The target is the bacterial 3-hydroxyacyl-[acyl-carrier-protein] dehydratase FabZ.

Target sequence: MTGSPKLNFDINGIKECQRNRHPILFLDKVVDVVPKQRATGVKAFSYNEWFFPAHYEDEPTVPGFILVETMVQTFIMTFLTMPEHKGSKTNFLNIGNGSFRRQIVPGDTLVVNAELASLKRGIARGKADAYVGDEFACSADFVVSIRSATDAIFQKMKEKHS

Starting minibinder sequence: SKELLSKFFDLYDQVLAKDFDSPSFYAALSASYDLMIAMITIDDEDDDNVDIDDDDIDFSRVTDDQIQSVIDLQLSFLAQ

In silico complex, binder last:
């Protein structure tokens, strides 16, 4: 007797779905994925991260743009795990309602909960919120284009126009 | 007009090719997508990104003023 399988992705599985790579692919793993609905990203920050000596040498904290990128990389797993969108490049079009409530420091693990609110004509809209343990850390809303889908729409329009 | 749409499509290709992360890039790209979506007729309510066919596209749904507004944003980004 089996329930619905949970979709979990190690780093190689993440790399099959999204085109981001080191040094800007931050996710360690993604768990509990329901394609077209939600995904949970996990990132453990160690002092060995390249940005801590620069931000800041005497007060190591994760820069806000790294937190945003970690959240959006989790968010795109809500739809890049769909077979028709797997491996597509994406464009980050908008961020809204950003909230940053605590610093993230070496030794913290960030758990990001992402939700897909809509996916229409290659435009994905949704949100992510992130925690360290039980403590809310940051959140944002996102709008992302799926390049393969928007390119297909564009090419169809170009062909009809010509 | 046919001439303005041709210019829009050409500039869209250039915007994508330059692909420089900036506020003007995202403004040009977002406006370009909005214009494209406005030219698509809705034939059902569907959450998925589905392929469109020729019958789903209607260029008359946008005005020359709307097309020119998007072109202006595309040119503003490309001029950086």
């Amino acid at each position: 007797m089996t329930g619905s399988p949970k979709l979990n992705f190690d780093i190689n599985g993440i790399k099959e779905c999204q085109r981001n790579r080191h040094p800007i692919l931050f996710l360690d793993k993604v768990v509990d994925v329901v394609p077209k609905q939600r995904a949970t990203g996990v990132k453990a920050f160690s002092y060995n991260e390249w940005f801590f000596p620069a931000h800041y040498e005497d007060e190591p904290t994760v820069p806000g743009f790294i937190l945003v990128e970690t959240m959006v990389q989790t968010f795109i797993m809500t739809f890049l795990t769909m077979p028709e969108h797997k491996g597509s490049k994406t464009n980050f079009l908008n961020i809204g309602n950003g909230s940053f409530r605590r610093q993230i420091v070496p030794g913290d693990t960030l758990v990001v909960n992402a939700e897909l609110a809509s996916l229409k004509r290659g435009i994905a809209r949704g949100k992510a919120d992130a925690y360290v343990g039980d403590e809310f850390a940051c959140s944002a809303d996102f709008v992302v284009s799926i390049r393969s889908a928007t390119d297909a729409i564009f090419q169809k329009m170009k062909e009809k126009h010509s | 007009s046919k001439e303005l749409l041709s210019k829009f499509f050409d500039l869209y290709d250039q915007v994508l090719a330059k692909d420089f992360d900036s506020p003007s890039f995202y403004a040009a790209l977002s406006a370009s997508y909005d214009l494209m979506i406005a030219m698509i007729t809705i034939d059902d309510e569907d959450d998925d990104n589905v392929d469109i066919d020729d019958d789903d596209i209607d260029f008359s749904r946008v005005t020359d003023d709307q097309i020119q507004s998007v072109i202006d944003l595309q040119l503003s980004f490309l001029a950086q």

All structures and outcomes described here are predictions from a model, and none has been checked by experiment.

## Trial 1: D46->N

D46->N leaves predicted affinity essentially unchanged. This binder loop residue only grazes the target, at K120 as aspartate and at L119 as asparagine, so its charge appears to matter little. The starting sequence remains the working design, against which the next trial is judged.

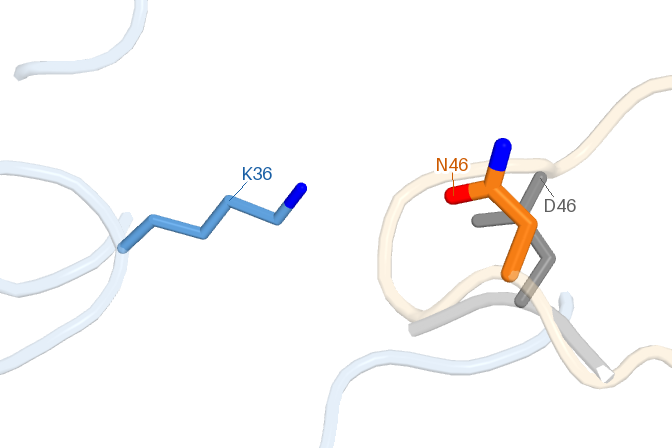
D46->N is shown near target K36, with the old side chain in gray, the new one in orange and the target in blue. These views use one predicted model apiece and draw its polar contacts as dashes; a bond that most other predictions lack is treated as absent in the text.

## Trial 2: D13->I + D53->N

D13->I + D53->N comes out far behind in the prediction and is dropped. In the binder's first helix, D13 lies against target F154 and forms a salt bridge with target K158, while loop residue D53 just brushes target K156. The variant cannot be placed reliably, so its contacts are unknown. Losing the salt bridge is a plausible cost, but the effects of the two mutations cannot be separated.

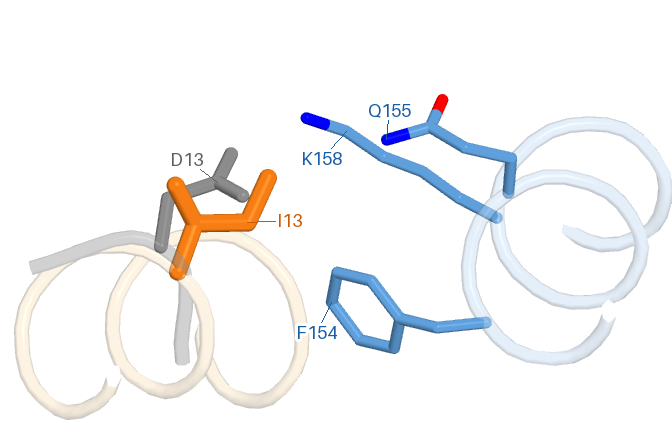
D13->I is shown with target F154, Q155 and K158.

## Trial 3: F59->W

F59->W is computed to be roughly neutral. Either ring at this loop position rests on target M157, K160 and H161. Other contacts shift in both directions, with no evident net benefit from the larger ring, and F59 stays.

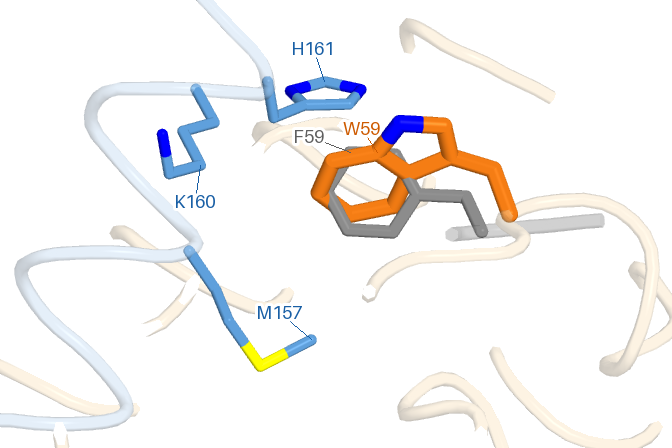
F59->W is shown with target M157, K160 and H161.

## Trial 4: D13->E + I37->D

With D13->E + I37->D, predicted affinity increases greatly. E13 preserves the contact with target F154 and the salt bridge to K158, and its longer side chain also lies along that lysine. In the binder's second helix, I37 merely leans on target R121, whereas D37 forms a salt bridge with it. Both acids thus face basic partners, which may explain the gain, though neither mutation is tested alone. Both enter the working design.

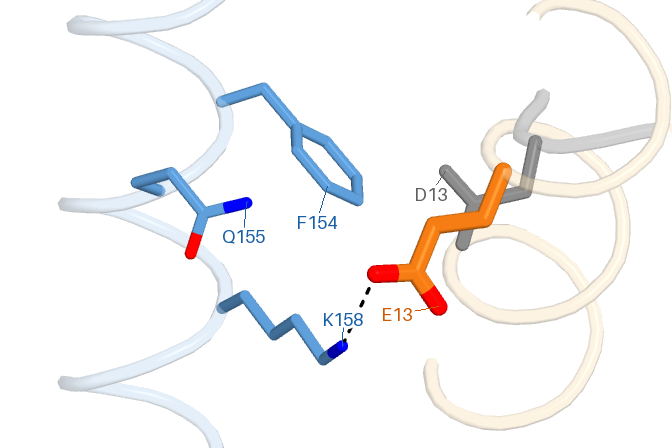
D13->E is shown with target F154, Q155 and K158.

## Trial 5: Y12->H

Y12->H is predicted to stabilize the complex and is kept. Tyrosine and histidine both meet target F154 from the first helix, and elsewhere binder Y33 loses a hydrogen bond to target S145. The smaller polar ring may fit better, but the contacts do not explain the improvement.

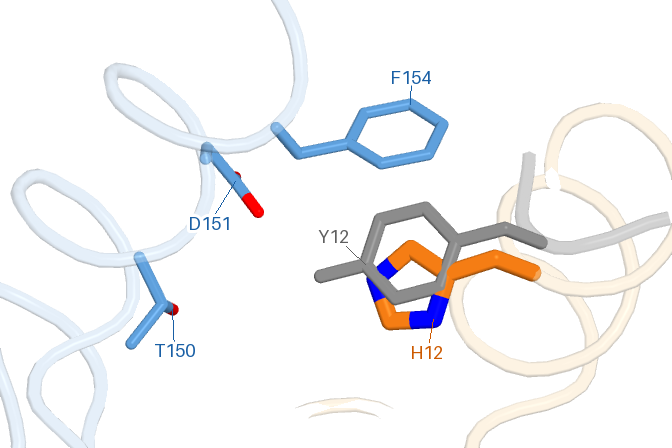
Y12->H is shown with target T150, D151 and F154.

## Trial 6: H12->F

H12->F makes the design less likely to bind, by the model. The new ring still touches target F154, and binder L16 joins it there, but other contacts lapse, including binder Y26 with target F92 and the packing of binder E13 along target K158. Since histidine also outperforms tyrosine, a larger, more hydrophobic ring seems to suit this site less well. H12 is retained.

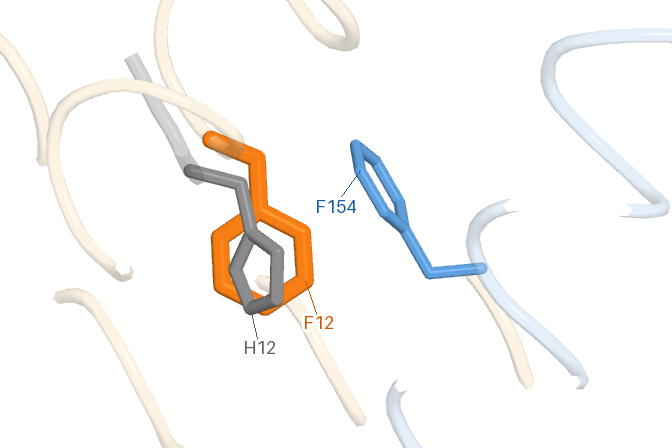
H12->F is shown beside target F154.

## Trial 7: F9->Y + D46->I

F9->Y + D46->I is computed to be strongly unfavorable and is set aside. From the first helix, F9 nestles among target F154, M157, K158 and H161; Y9 keeps all of these but M157. Binder D46 skims target K36 and A117 to L119, while I46 finds no lasting partner. A hydroxyl may be unwelcome in the largely nonpolar site around F9, but placing isoleucine in an acidic loop could also contribute.

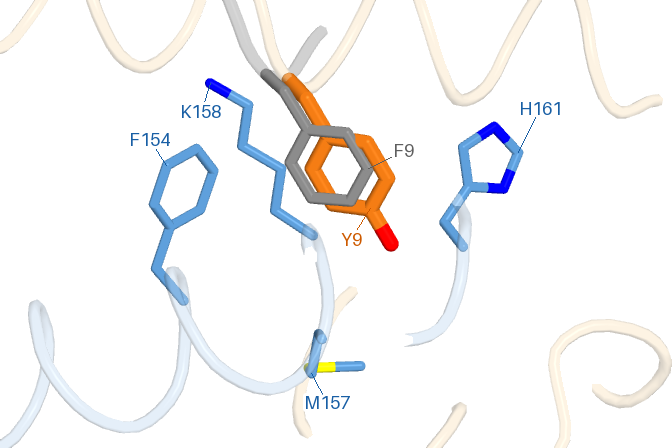
F9->Y is shown with target F154, M157, K158 and H161.

## Trial 8: L16->F

L16->F comes out ahead in the prediction. Leucine at this first-helix position contacts target R147. Phenylalanine spans both R147 and D151 and adds a backbone hydrogen bond with R147. Nearby, binder D19 gains contacts with target N91 and R147, although its salt bridge to target K89 and some backbone hydrogen bonds to target R121 disappear. The broad ring probably covers this patch more fully, and F16 joins the working design.

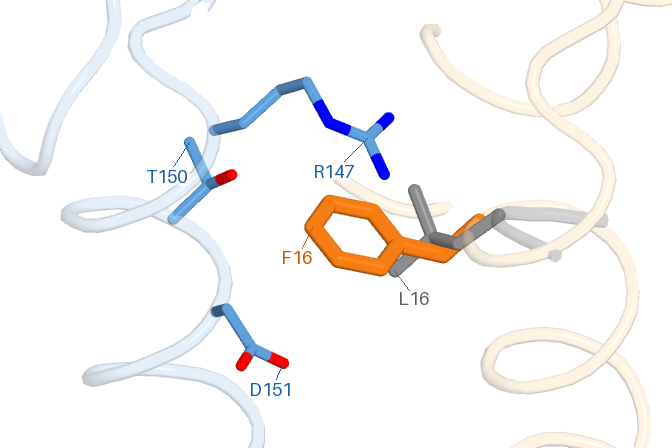
L16->F is shown with target R147, T150 and D151.

## Trial 9: F9->R

Predicted affinity decreases with F9->R. Arginine still reaches target F154 and K158 but gives up M157 and H161, and binder K2 and L5 also let go of H161. As with tyrosine, a more polar residue here loses the methionine, suggesting that the plain phenyl ring helps seat the start of the first helix. F9 stays.

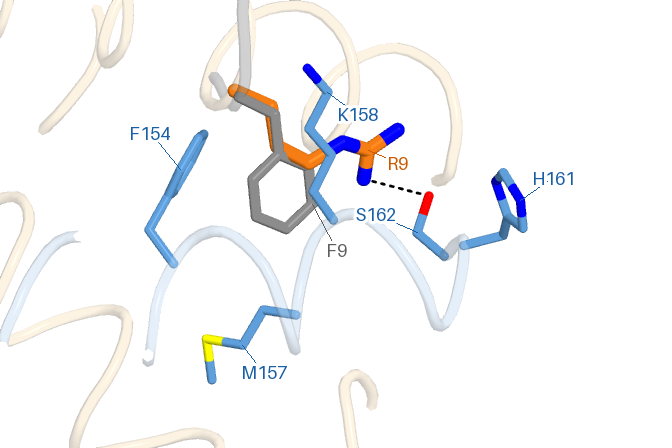
F9->R is shown with target F154, M157, K158, H161 and S162.

## Trial 10: H12->M + S30->L

H12->M + S30->L is predicted to destabilize the complex severely. M12 maintains the contact with target F154, and in the second helix L30 settles onto target L93, which serine hardly reaches. However, binder F16 leaves target R147 and meets F154, and binder K2 loses its backbone hydrogen bond with target H161. The added hydrophobic contact may come at the expense of the wider fit. Either mutation could be responsible, and neither is kept.

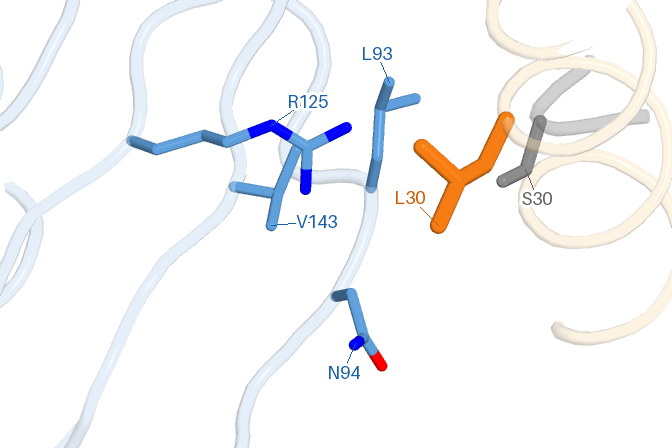
S30->L is shown with target L93, N94, R125 and V143.

## Trial 11: F77->Y

F77->Y comes out behind in the prediction and is discarded. Neither residue, in the binder's third helix, makes a lasting contact with the target. Binder F16 and D19 nonetheless lose some of their interactions across the interface. An indirect effect on the binder's own packing is possible, but the contacts offer no direct explanation.

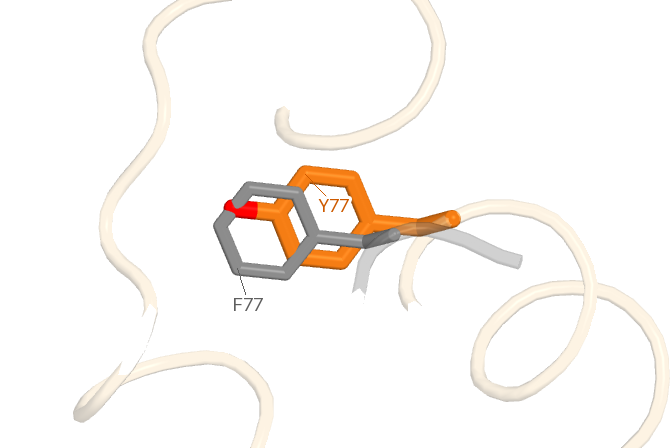
F77->Y is shown with no target residue close enough to draw.

## Trial 12: I40->Q

By the model, I40->Q leaves the design much less likely to bind. Both side chains touch target R121 and M157 from the loop after the second helix. With glutamine, binder D44 engages target K120 and R121, while binder F16 and D19 lose contacts around target R147 and N91. A polar amide is probably a poor substitute for a branched hydrocarbon beside the methionine, and I40 is retained.

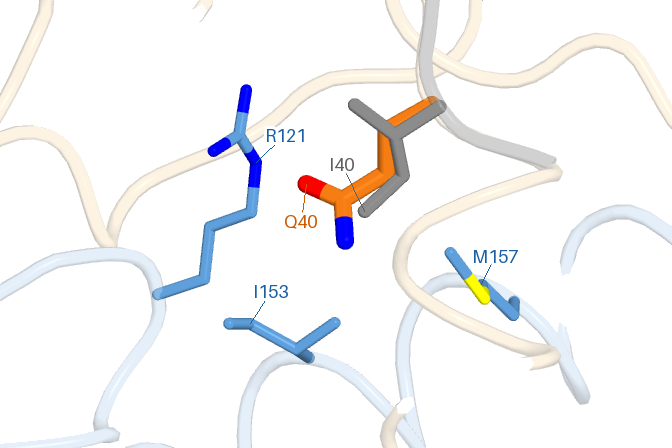
I40->Q is shown with target R121, I153 and M157.

## Trial 13: I57->V

I57->V comes out about level in the prediction. Valine preserves this loop residue's packing against target M157 and K160, though not the backbone hydrogen bond with K160. The site apparently tolerates a slightly smaller aliphatic group, but the working design keeps I57.

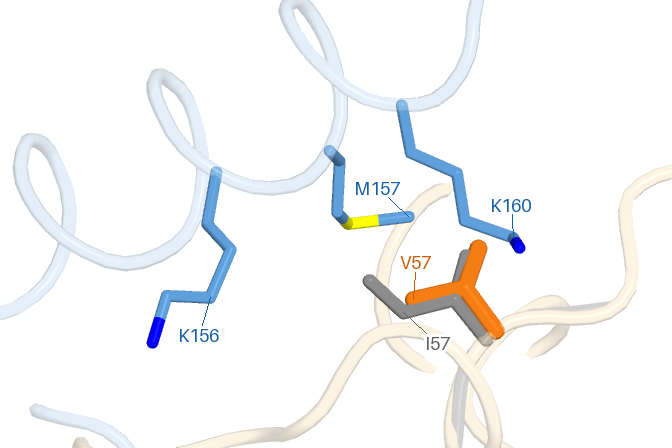
I57->V is shown with target K156, M157 and K160.

## Trial 14: Y33->A

Predicted affinity decreases sharply with Y33->A. From the second helix, tyrosine covers target L93, I123, S145 and T150 and forms a hydrogen bond with T150. Alanine reaches only I123, and binder F16 and D19 lose contacts too. Truncation presumably leaves a gap at a site that suits both the ring and its hydroxyl, so Y33 stays.

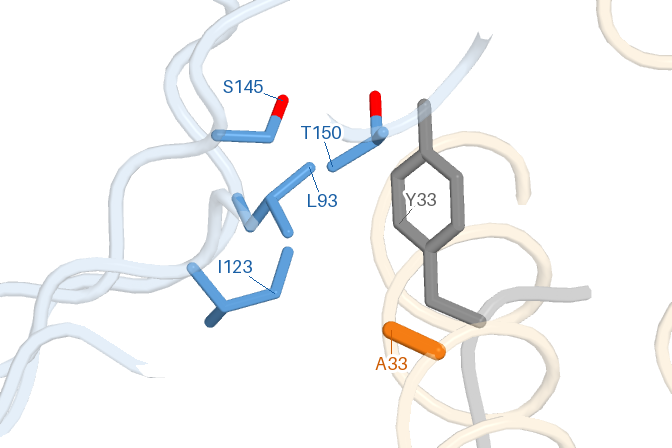
Y33->A is shown with target L93, I123, S145 and T150.

## Trial 15: D37->P

D37->P is computed to be highly unfavorable and is not adopted. The salt bridge to target R121 vanishes, proline makes no stable contact in its place, and binder F16 and D19 again lose interactions. Lacking a backbone amide hydrogen, proline may also distort the second helix, so the cost need not reflect charge alone.

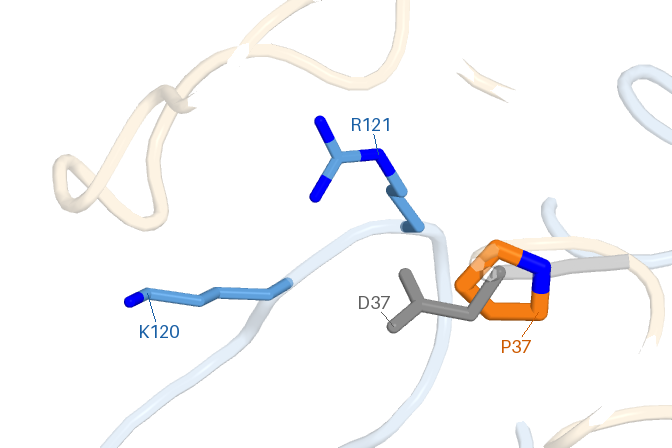
D37->P is shown with target K120 and R121.

## What FabZ asks of a binder

The best design of the series carries Y12->H + D13->E + L16->F + I37->D and comes out far ahead of the starting sequence in the prediction.

Final sequence: SKELLSKFFDLHEQVFAKDFDSPSFYAALSASYDLMDAMITIDDEDDDNVDIDDDDIDFSRVTDDQIQSVIDLQLSFLAQ

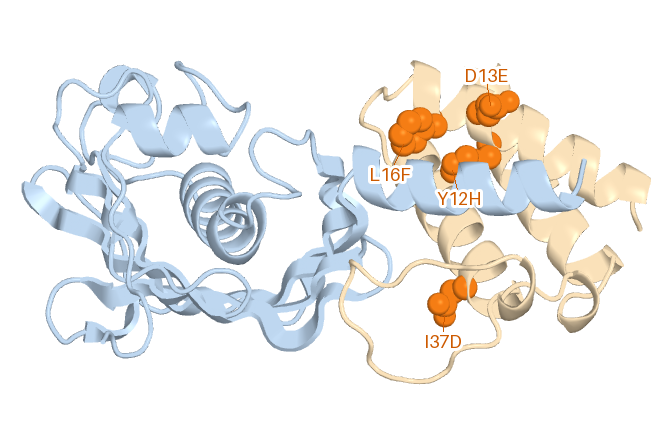
The final complex is shown with the target in pale blue, the binder in pale orange and the side chains that differ from the start as orange spheres.

The predictions favor a binder that covers target F154, M157 and H161 with mostly nonpolar side chains. On the binder, that means phenylalanine at 9, isoleucine at 40 and the compact histidine ring at 12. Tyrosine at 33 fills the neighboring site between target L93 and T150, and phenylalanine at 16 extends the interface over target R147 and D151. Around this core, the model favors acids facing the target's basic residues, with binder E13 at K158 and binder D37 at R121, a benefit seen for the two together.

The binder's loops leave some freedom, accepting asparagine at 46, valine at 57 or tryptophan at 59 with little predicted change. The predictions argue against more polar replacements at 9 and 40, tyrosine or phenylalanine at 12, truncation at 33 and proline at 37. Even away from the interface, at 77, they prefer phenylalanine to tyrosine.